The starting design is a 92-residue minibinder directed at a bacterial protein containing a 4-oxalocrotonate tautomerase-like domain. Its first helix lies along a largely hydrophobic target helix, its second strand pairs with the target's N-terminal strand, and its second helix rests against an aromatic patch. All structures and effects described here come from computation, and none has been measured experimentally.

Target sequence: MPHISIKHFPKALTQEQKNYLSEMITITIQDVFQCDKSVISIATEAIEQSDWGILVYEPEIEKKQKNLVKKPNY

Starting design: GDEDDARRVRVAARLIPILAPVLFDDPVEREGIRPIGDDDDDDDDEALAPIREAVARLRDDNGEPRQMVLITITLDNGRQKTWLAYAVRRPD

Backbone model:
Amino acid sequence: MPHISIKHFPKALTQEQKNYLSEMITITIQDVFQCDKSVISIATEAIEQSDWGILVYEPEIEKKQKNLVKKPNY
Amino acid sequence: GDEDDARRVRVAARLIPILAPVLFDDPVEREGIRPIGDDDDDDDDEALAPIREAVARLRDDNGEPRQMVLITITLDNGRQKTWLAYAVRRPD
């Protein structure tokens, strides 16, 4: 089940633009992974520019990748 | 494995022309994409230096905000791969 996460700077998107992104990303994943649309998930998140260097780049490169994905909720 | 890595590279490359018109402001000369580490690999600092510098600076050489998008693709086994898609402006 592929999950696609898109983190971008704040930008006002219309519902039409959000639908367009969801559909085109889904089609792209289907074409490449040969999987059903129902197993694809897509998340978009607006990240303030001031947070990118400290919160996204440094933790994602060194440590947080493993911890975020592998922590159980229980 | 290797086939899943190639698939993720193809997806990331195909997403840029989809994302850029929606998320990036005009005019942009071209878009770039660079991976940001695989799983635990951090020994490629020199290959990452231009991307790290772009992310750490909020503005380009002209004082305009940098335009970039982080793309993370996660597989069923929990492996993640992340790319930085960014706008390249024409030099003045």

Each step is compared with the parent sequence, the best design up to that point. Residues belong to the binder unless marked as the target's.

## Step 1: Arg7, Val11 and Arg14

Serine in place of Arg7, isoleucine in place of Val11 and lysine in place of Arg14 are together predicted to be neutral. These first-helix substitutions thin the contact with target Ile29, Val32 and Phe33, but Lys14 preserves the salt bridge to target Asp31. The parent is retained.

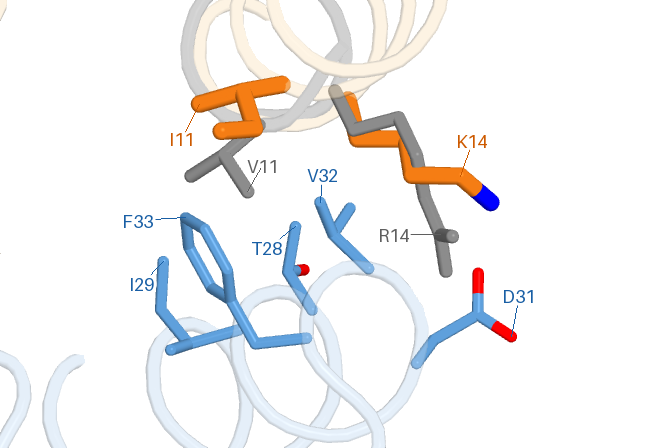
Ile11 and Lys14 near target Thr28, Asp31, Val32 and Phe33, with old side chains gray, new ones orange and target residues blue. In every panel, a dashed line is a polar contact in that particular model; the text goes by what most predictions agree on, which may be fewer bonds.

## Step 2: Leu15, Pro21 and Met68

With isoleucine in place of Leu15, glutamate in place of Pro21 and glutamine in place of Met68, the modelled interface improves. In the first helix, Ile15 still meets target Ile25 and Thr28, while Glu21 only grazes target Tyr20. On the second strand, Gln68 keeps methionine's contacts with target Phe9 and Trp52, and its amide adds a hydrogen bond to Trp52. This step cannot apportion the credit, and all three substitutions enter the parent sequence.

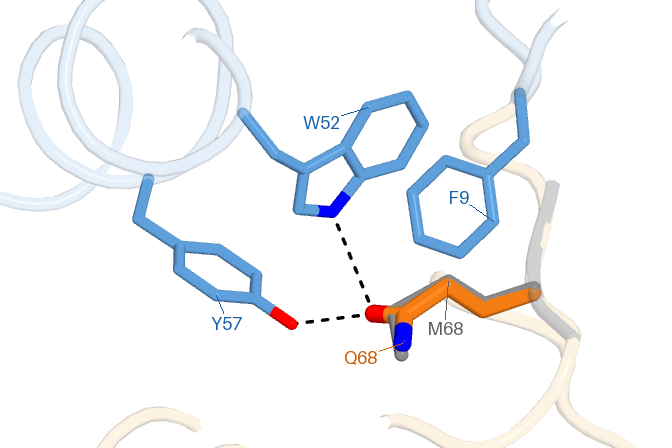
Glutamine in place of Met68, with target Phe9, Trp52 and Tyr57.

## Step 3: Leu23, Gln67 and Gln68

Phenylalanine in place of Leu23, with methionine in place of both Gln67 and Gln68, is predicted to impair binding. Phe23 reaches target Leu13 and Leu21, Met67 lies against target Phe9 and Lys11, and Met68 forms a backbone hydrogen bond to that Phe9. These gains may not offset losing the hydrogen bond to target Trp52, and the substitutions are discarded.

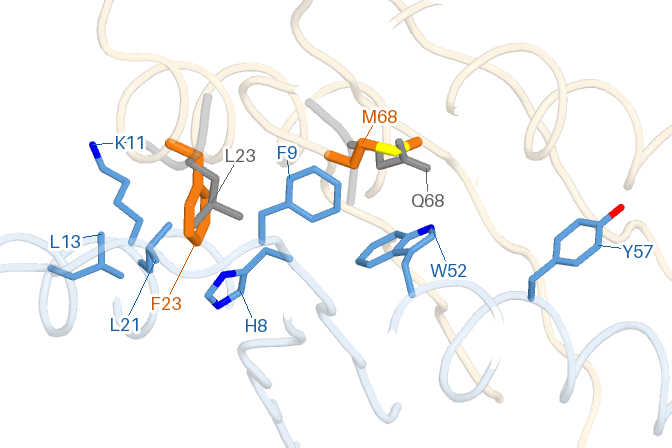
Phe23 and Met68 among target His8, Phe9, Leu13, Leu21 and Trp52.

## Step 4: Ala47, Gln67 and Leu84

Predicted affinity is essentially unchanged by asparagine in place of both Ala47 and Gln67 and valine in place of Leu84. The new side chains only skim target Lys64, Phe9 and Tyr57, respectively, which probably explains their small effect. The parent stands.

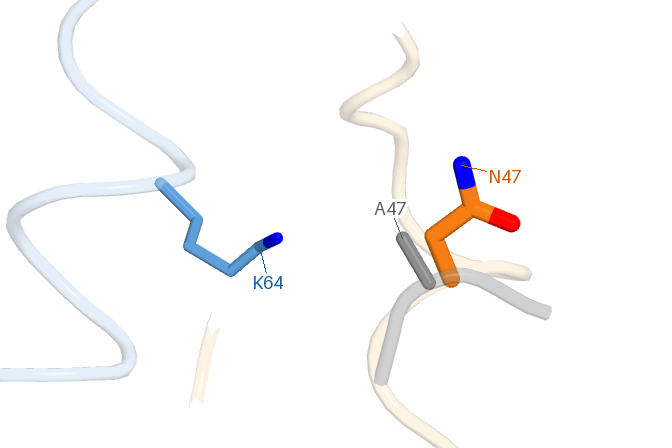
Asparagine in place of Ala47, beside target Lys64.

## Step 5: Ile18, Leu19 and Thr82

Lysine in place of Ile18, glutamate in place of Leu19 and valine in place of Thr82 are predicted to be strongly deleterious. No reliable binding arrangement emerges, so the new contacts cannot be described. In the parent, Ile18 covers target Tyr20 and Met24, and Leu19 meets target Ile6 and Leu21. Placing charges on this hydrophobic surface is a likely cause, though it is not isolated. The variant is dropped.

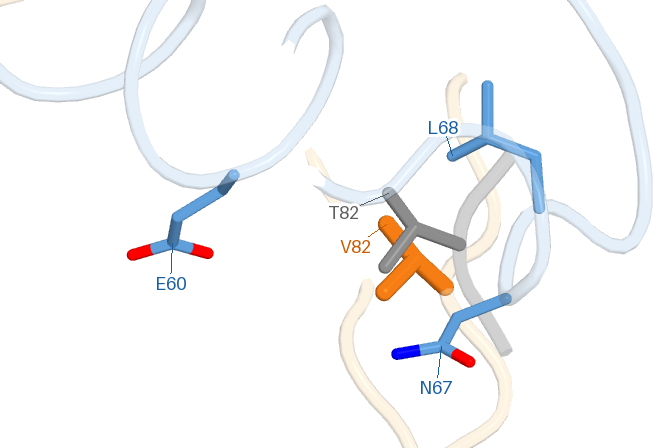
Valine in place of Thr82, with target Glu60, Asn67 and Leu68.

## Step 6: Arg10

Glutamate in place of Arg10 is predicted to be neutral. Both side chains lean against target Val32, suggesting that their aliphatic portions matter more here than their charge. Arg10 stays.

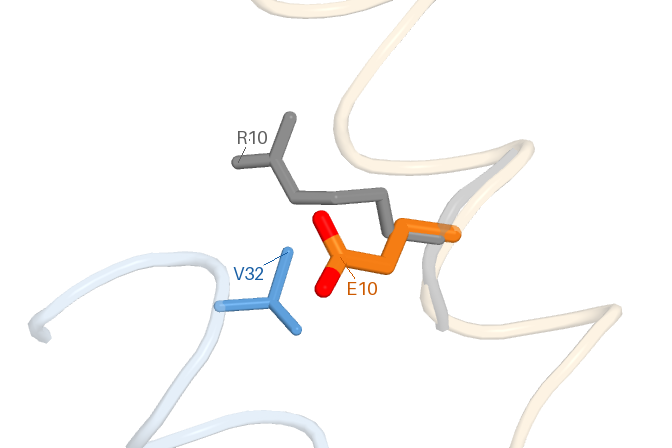
Glutamate in place of Arg10, next to target Val32.

## Step 7: Leu58

Alanine in place of Leu58 is predicted to boost binding. Either residue at this second-helix position only brushes target Tyr57. Elsewhere, Leu84 settles against that tyrosine, while Ile18 loses target Tyr20. The smaller side chain may let its neighbours seat better, although the contacts do not establish this. Ala58 joins the parent sequence.

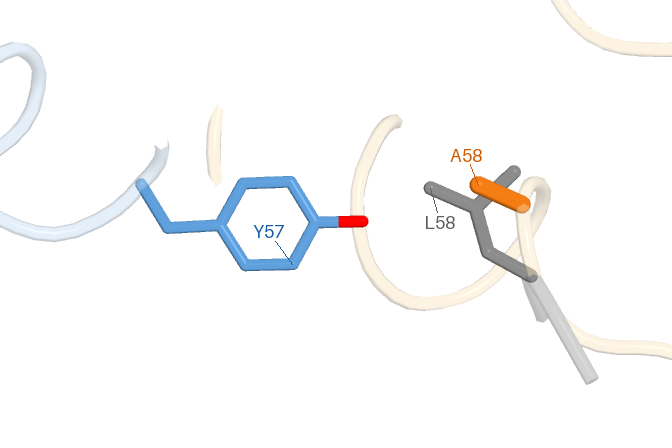
Alanine in place of Leu58, near target Tyr57.

## Step 8: Leu23, Val55 and Gln68

With phenylalanine in place of Leu23, serine in place of Val55 and methionine in place of Gln68, the modelled interface deteriorates sharply. Ser55 largely gives up valine's contact with target Tyr57, and Met68 loses the hydrogen bonds that Gln68 now makes to both target Trp52 and Tyr57. Phe23 adds contact with target Leu21, but the binder shifts and Val22 loses its backbone hydrogen bond to target Lys11. None is kept.

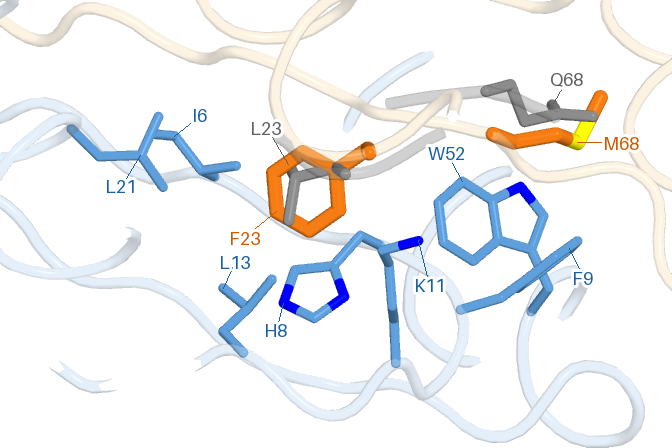
Met68 and Phe23, with target His8, Phe9, Leu13, Leu21 and Trp52.

## Step 9: Gln68

Methionine in place of Gln68, on its own, is predicted to diminish binding greatly. It still touches target Phe9 and Trp52 but forms no hydrogen bonds to target Trp52 or Tyr57, and second-helix contacts with target Glu60 and Ile61 also lapse. These aromatic residues carry polar groups, which an amide appears to satisfy better than a thioether. This suggests that glutamine contributed to the gain in step 2, and it remains.

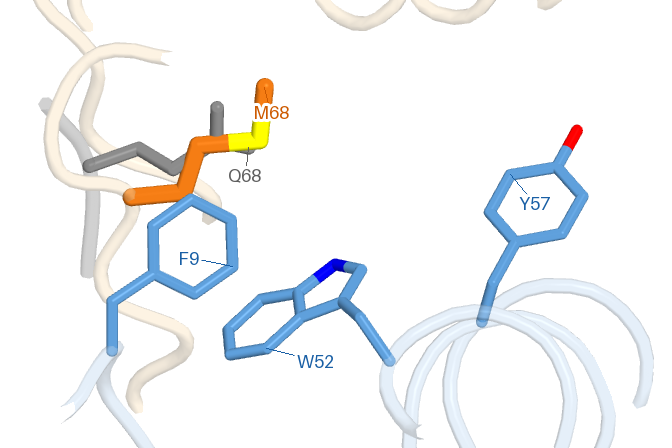
Methionine in place of Gln68, beside target Phe9, Trp52 and Tyr57.

## Step 10: Glu21, Phe24 and Thr82

Predicted affinity decreases markedly with glycine in place of Glu21, proline in place of Phe24 and glutamine in place of Thr82. Gln82, on the third strand, gains a hydrogen bond to target Glu60, but the loop's backbone hydrogen bond from position 24 to target Lys11 disappears. Proline restricts the backbone and glycine tends to loosen helices, so either could unsettle the end of the first helix. The parent is unchanged.

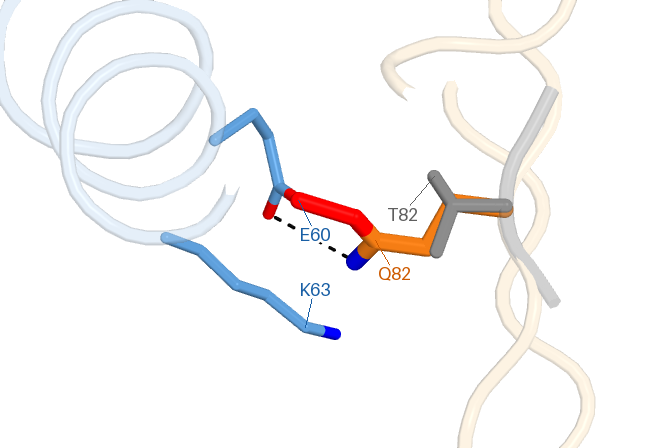
Glutamine in place of Thr82, with target Glu60 and Lys63.

## Step 11: Ile18, Ala58 and Val69

Tryptophan in place of Ile18, serine in place of Ala58 and isoleucine in place of Val69 are predicted to impair binding severely. Trp18 adds target Tyr20 to its contact with target Met24, while Ser58 and Ile69 engage little. Leu23 loses target Leu13, and Leu84 loses target Tyr57. Added bulk may disturb the fit, but no single cause is identifiable, and all three are rejected.

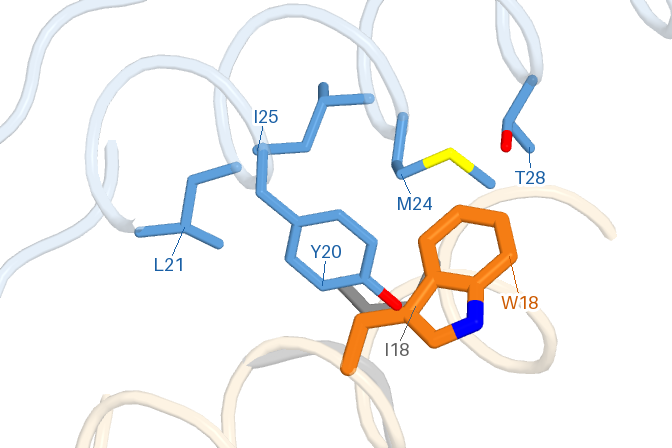
Tryptophan in place of Ile18, near target Tyr20, Leu21 and Met24.

## Step 12: Arg7

Alanine in place of Arg7 leaves the modelled interface about as favorable as before. It keeps contact with target Phe33 and releases target Val32, so a long side chain seems dispensable here. The parent keeps arginine.

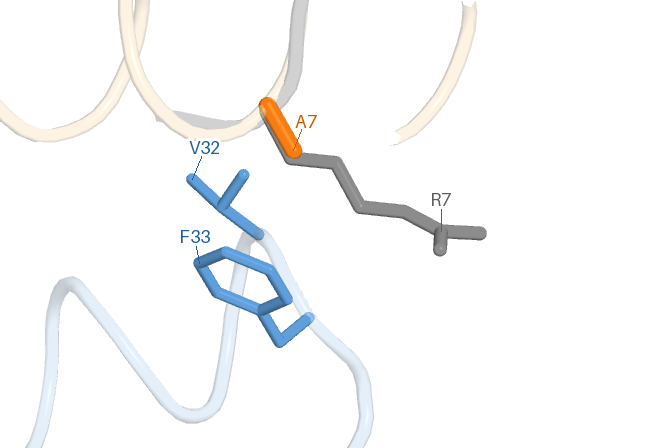
Alanine in place of Arg7, beside target Val32 and Phe33.

## Step 13: Leu23

Phenylalanine in place of Leu23 is predicted to be highly deleterious by itself. The ring retains target His8 and Leu13 and adds target Leu21, yet Val22 loses its backbone hydrogen bond to target Lys11, and Leu48 and Ile51 lose contacts farther away. The site seems better sized for leucine, which is retained.

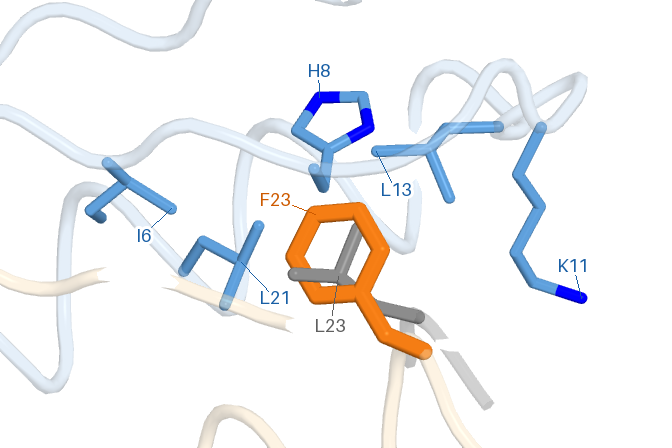
Phenylalanine in place of Leu23, among target His8, Lys11, Leu13 and Leu21.

## Step 14: Arg14, Asp25 and Thr72

The modelled interface deteriorates substantially with histidine in place of Arg14, alanine in place of Asp25 and arginine in place of Thr72. The first two substitutions remove the salt bridges to target Asp31 and Lys11. Arg72 keeps its backbone pairing with target Ser5 and forms a salt bridge to target Glu60, but Ile36 and Ile51 lose contact with that glutamate. The exchange appears unfavorable overall and is not adopted.

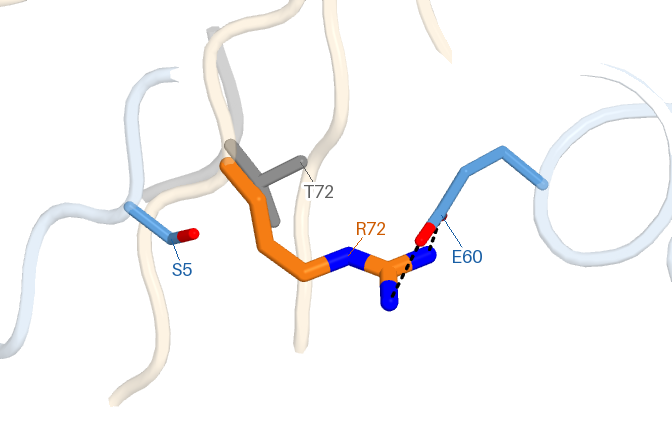
Arginine in place of Thr72, with target Ser5 and Glu60.

## Step 15: Asp4, Glu21 and Leu48

Glutamine in place of Asp4, serine in place of Glu21 and valine in place of Leu48 are predicted to be neutral. Gln4 gains contact with target Phe33, Ser21 remains peripheral, and the shorter Val48 draws back from target Ile61, Lys64 and Gln65. The gain and loss may cancel, and the parent stands.

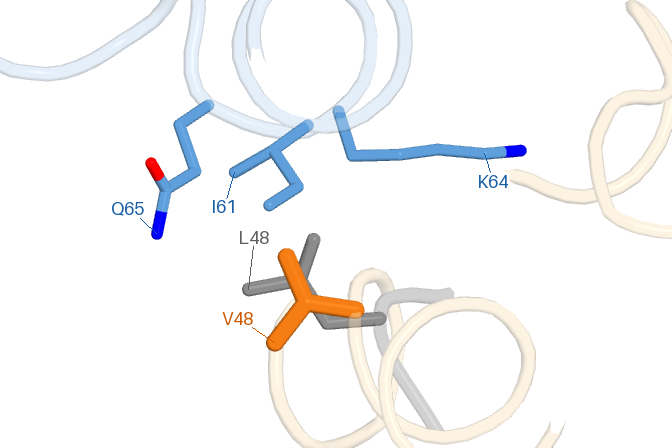
Valine in place of Leu48, near target Ile61, Lys64 and Gln65.

## Step 16: Gln67

Predicted affinity decreases with methionine in place of Gln67. This loop residue goes from glancing off target Phe9 to resting against target His8, Phe9 and Lys11. However, Ile51 parts from target Glu60 and Ile61, and Val55 from target Tyr57, so the local gain may come at the second helix's expense. Gln67 stays. The predicted effects are not additive, since step 3 combined this substitution with Phe23 and Met68 yet fared less badly, against its earlier parent, than either of those does alone.

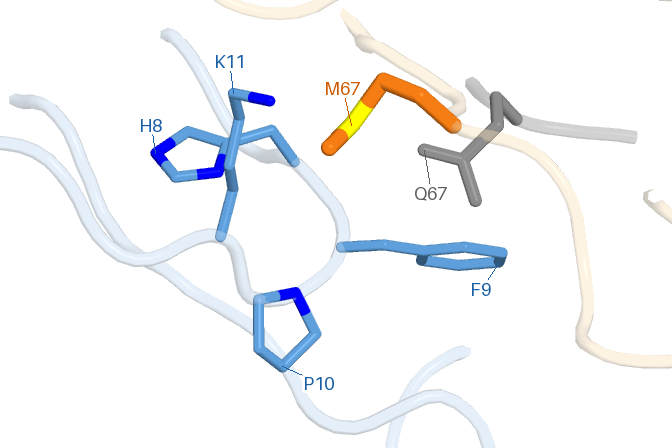
Methionine in place of Gln67, with target His8, Phe9, Pro10 and Lys11.

## Step 17: Arg8, Gln68 and Val69

Phenylalanine in place of Arg8, methionine in place of Gln68 and alanine in place of Val69 are predicted to diminish binding sharply. Phe8 meets target Phe33, and Ala69 remains marginal. Met68 gains a backbone hydrogen bond to target Phe9 but again forfeits those to target Trp52 and Tyr57, which, given step 9, could account for the decline. The variant is set aside.

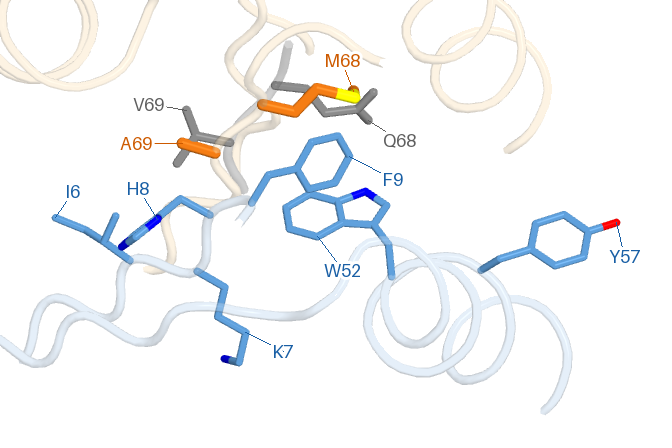
Met68 and Ala69, with target Ile6, Lys7, His8, Phe9, Trp52 and Tyr57.

## Step 18: Val22, Asp42 and Gln68

With phenylalanine in place of Val22 and glutamate in place of both Asp42 and Gln68, predicted affinity decreases steeply. Phe22 reaches target Gln17 but loses the backbone hydrogen bond to target Lys11, and Glu42 makes no lasting contact. Glu68 keeps the hydrogen bonds to target Trp52 and Tyr57 while losing target Phe9. Bulk at 22 or charge at 68 could be responsible, and nothing is carried forward.

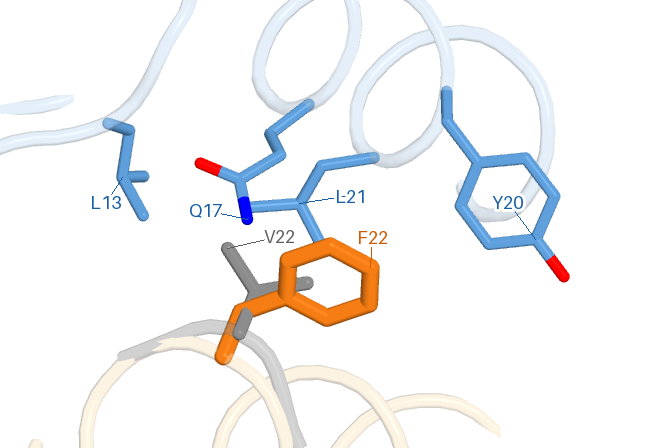
Phenylalanine in place of Val22, among target Leu13, Gln17, Tyr20 and Leu21.

## Step 19: Arg7

Lysine in place of Arg7 is predicted to be neutral. Its similarly long, basic side chain preserves contact with target Val32 and Phe33, and the parent is retained.

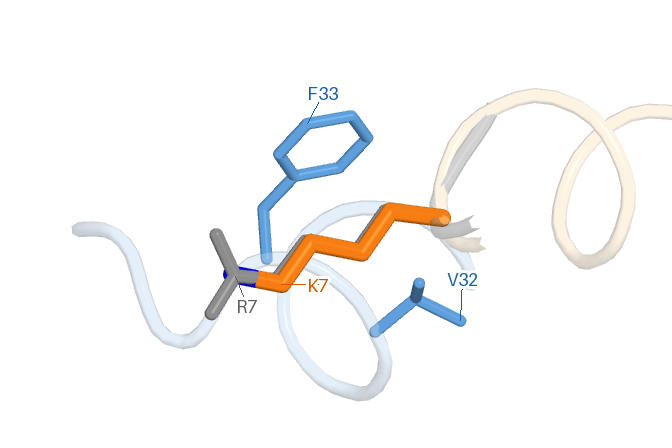
Lysine in place of Arg7, beside target Val32 and Phe33.

## The resulting design

The best design is the parent sequence established in step 7, carrying Ile15, Glu21, Ala58 and Gln68. Its interface is modelled with confidence, and it is predicted to bind far better than the starting design.

Final design: GDEDDARRVRVAARIIPILAEVLFDDPVEREGIRPIGDDDDDDDDEALAPIREAVARARDDNGEPRQQVLITITLDNGRQKTWLAYAVRRPD

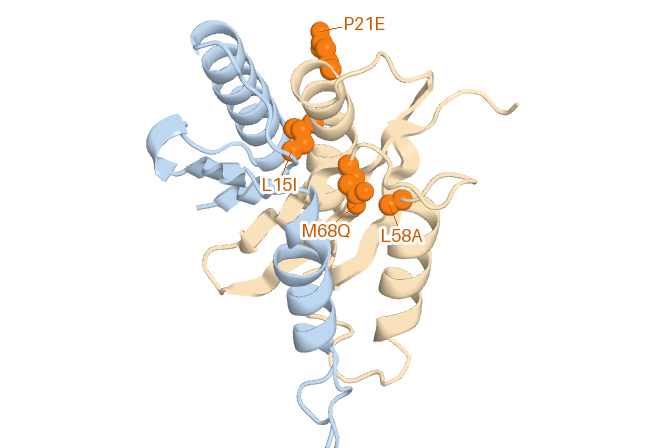
The final complex, with the target pale blue, the binder pale orange and side chains that differ from the start as orange spheres.

The predictions favor a binder whose strand pairs, through positions 70, 72 and 74, with the backbone of target Lys7, Ser5 and His3. Alongside it, aliphatic residues at 11, 15, 18, 19, 22 and 23 cover the target's hydrophobic surface from Ile6 and Leu13 to Phe33. A basic residue at 14 and aspartate at 25 complement target Asp31 and Lys11, and that lysine also receives backbone hydrogen bonds from positions 22 and 24. At the target's aromatic patch, the models prefer glutamine at 68, hydrogen bonded to Trp52 and Tyr57, and a small alanine at 58. Hydrophobic residues at 48, 51, 55 and 84 complete the contact around target Tyr57 to Ile61, while positions 7 and 10 tolerate variation.

The clearest substitutions to avoid are phenylalanine at 23 and methionine at 67 or 68, each predicted to be deleterious alone. Charges at 18 and 19, large aromatics at 18 or 22, proline at 24 and removal of the salt bridges are also suspect, although they were tested only in combination. Added local contact is often disfavored in these models when it comes with the loss of hydrogen bonds or of the second helix's seating.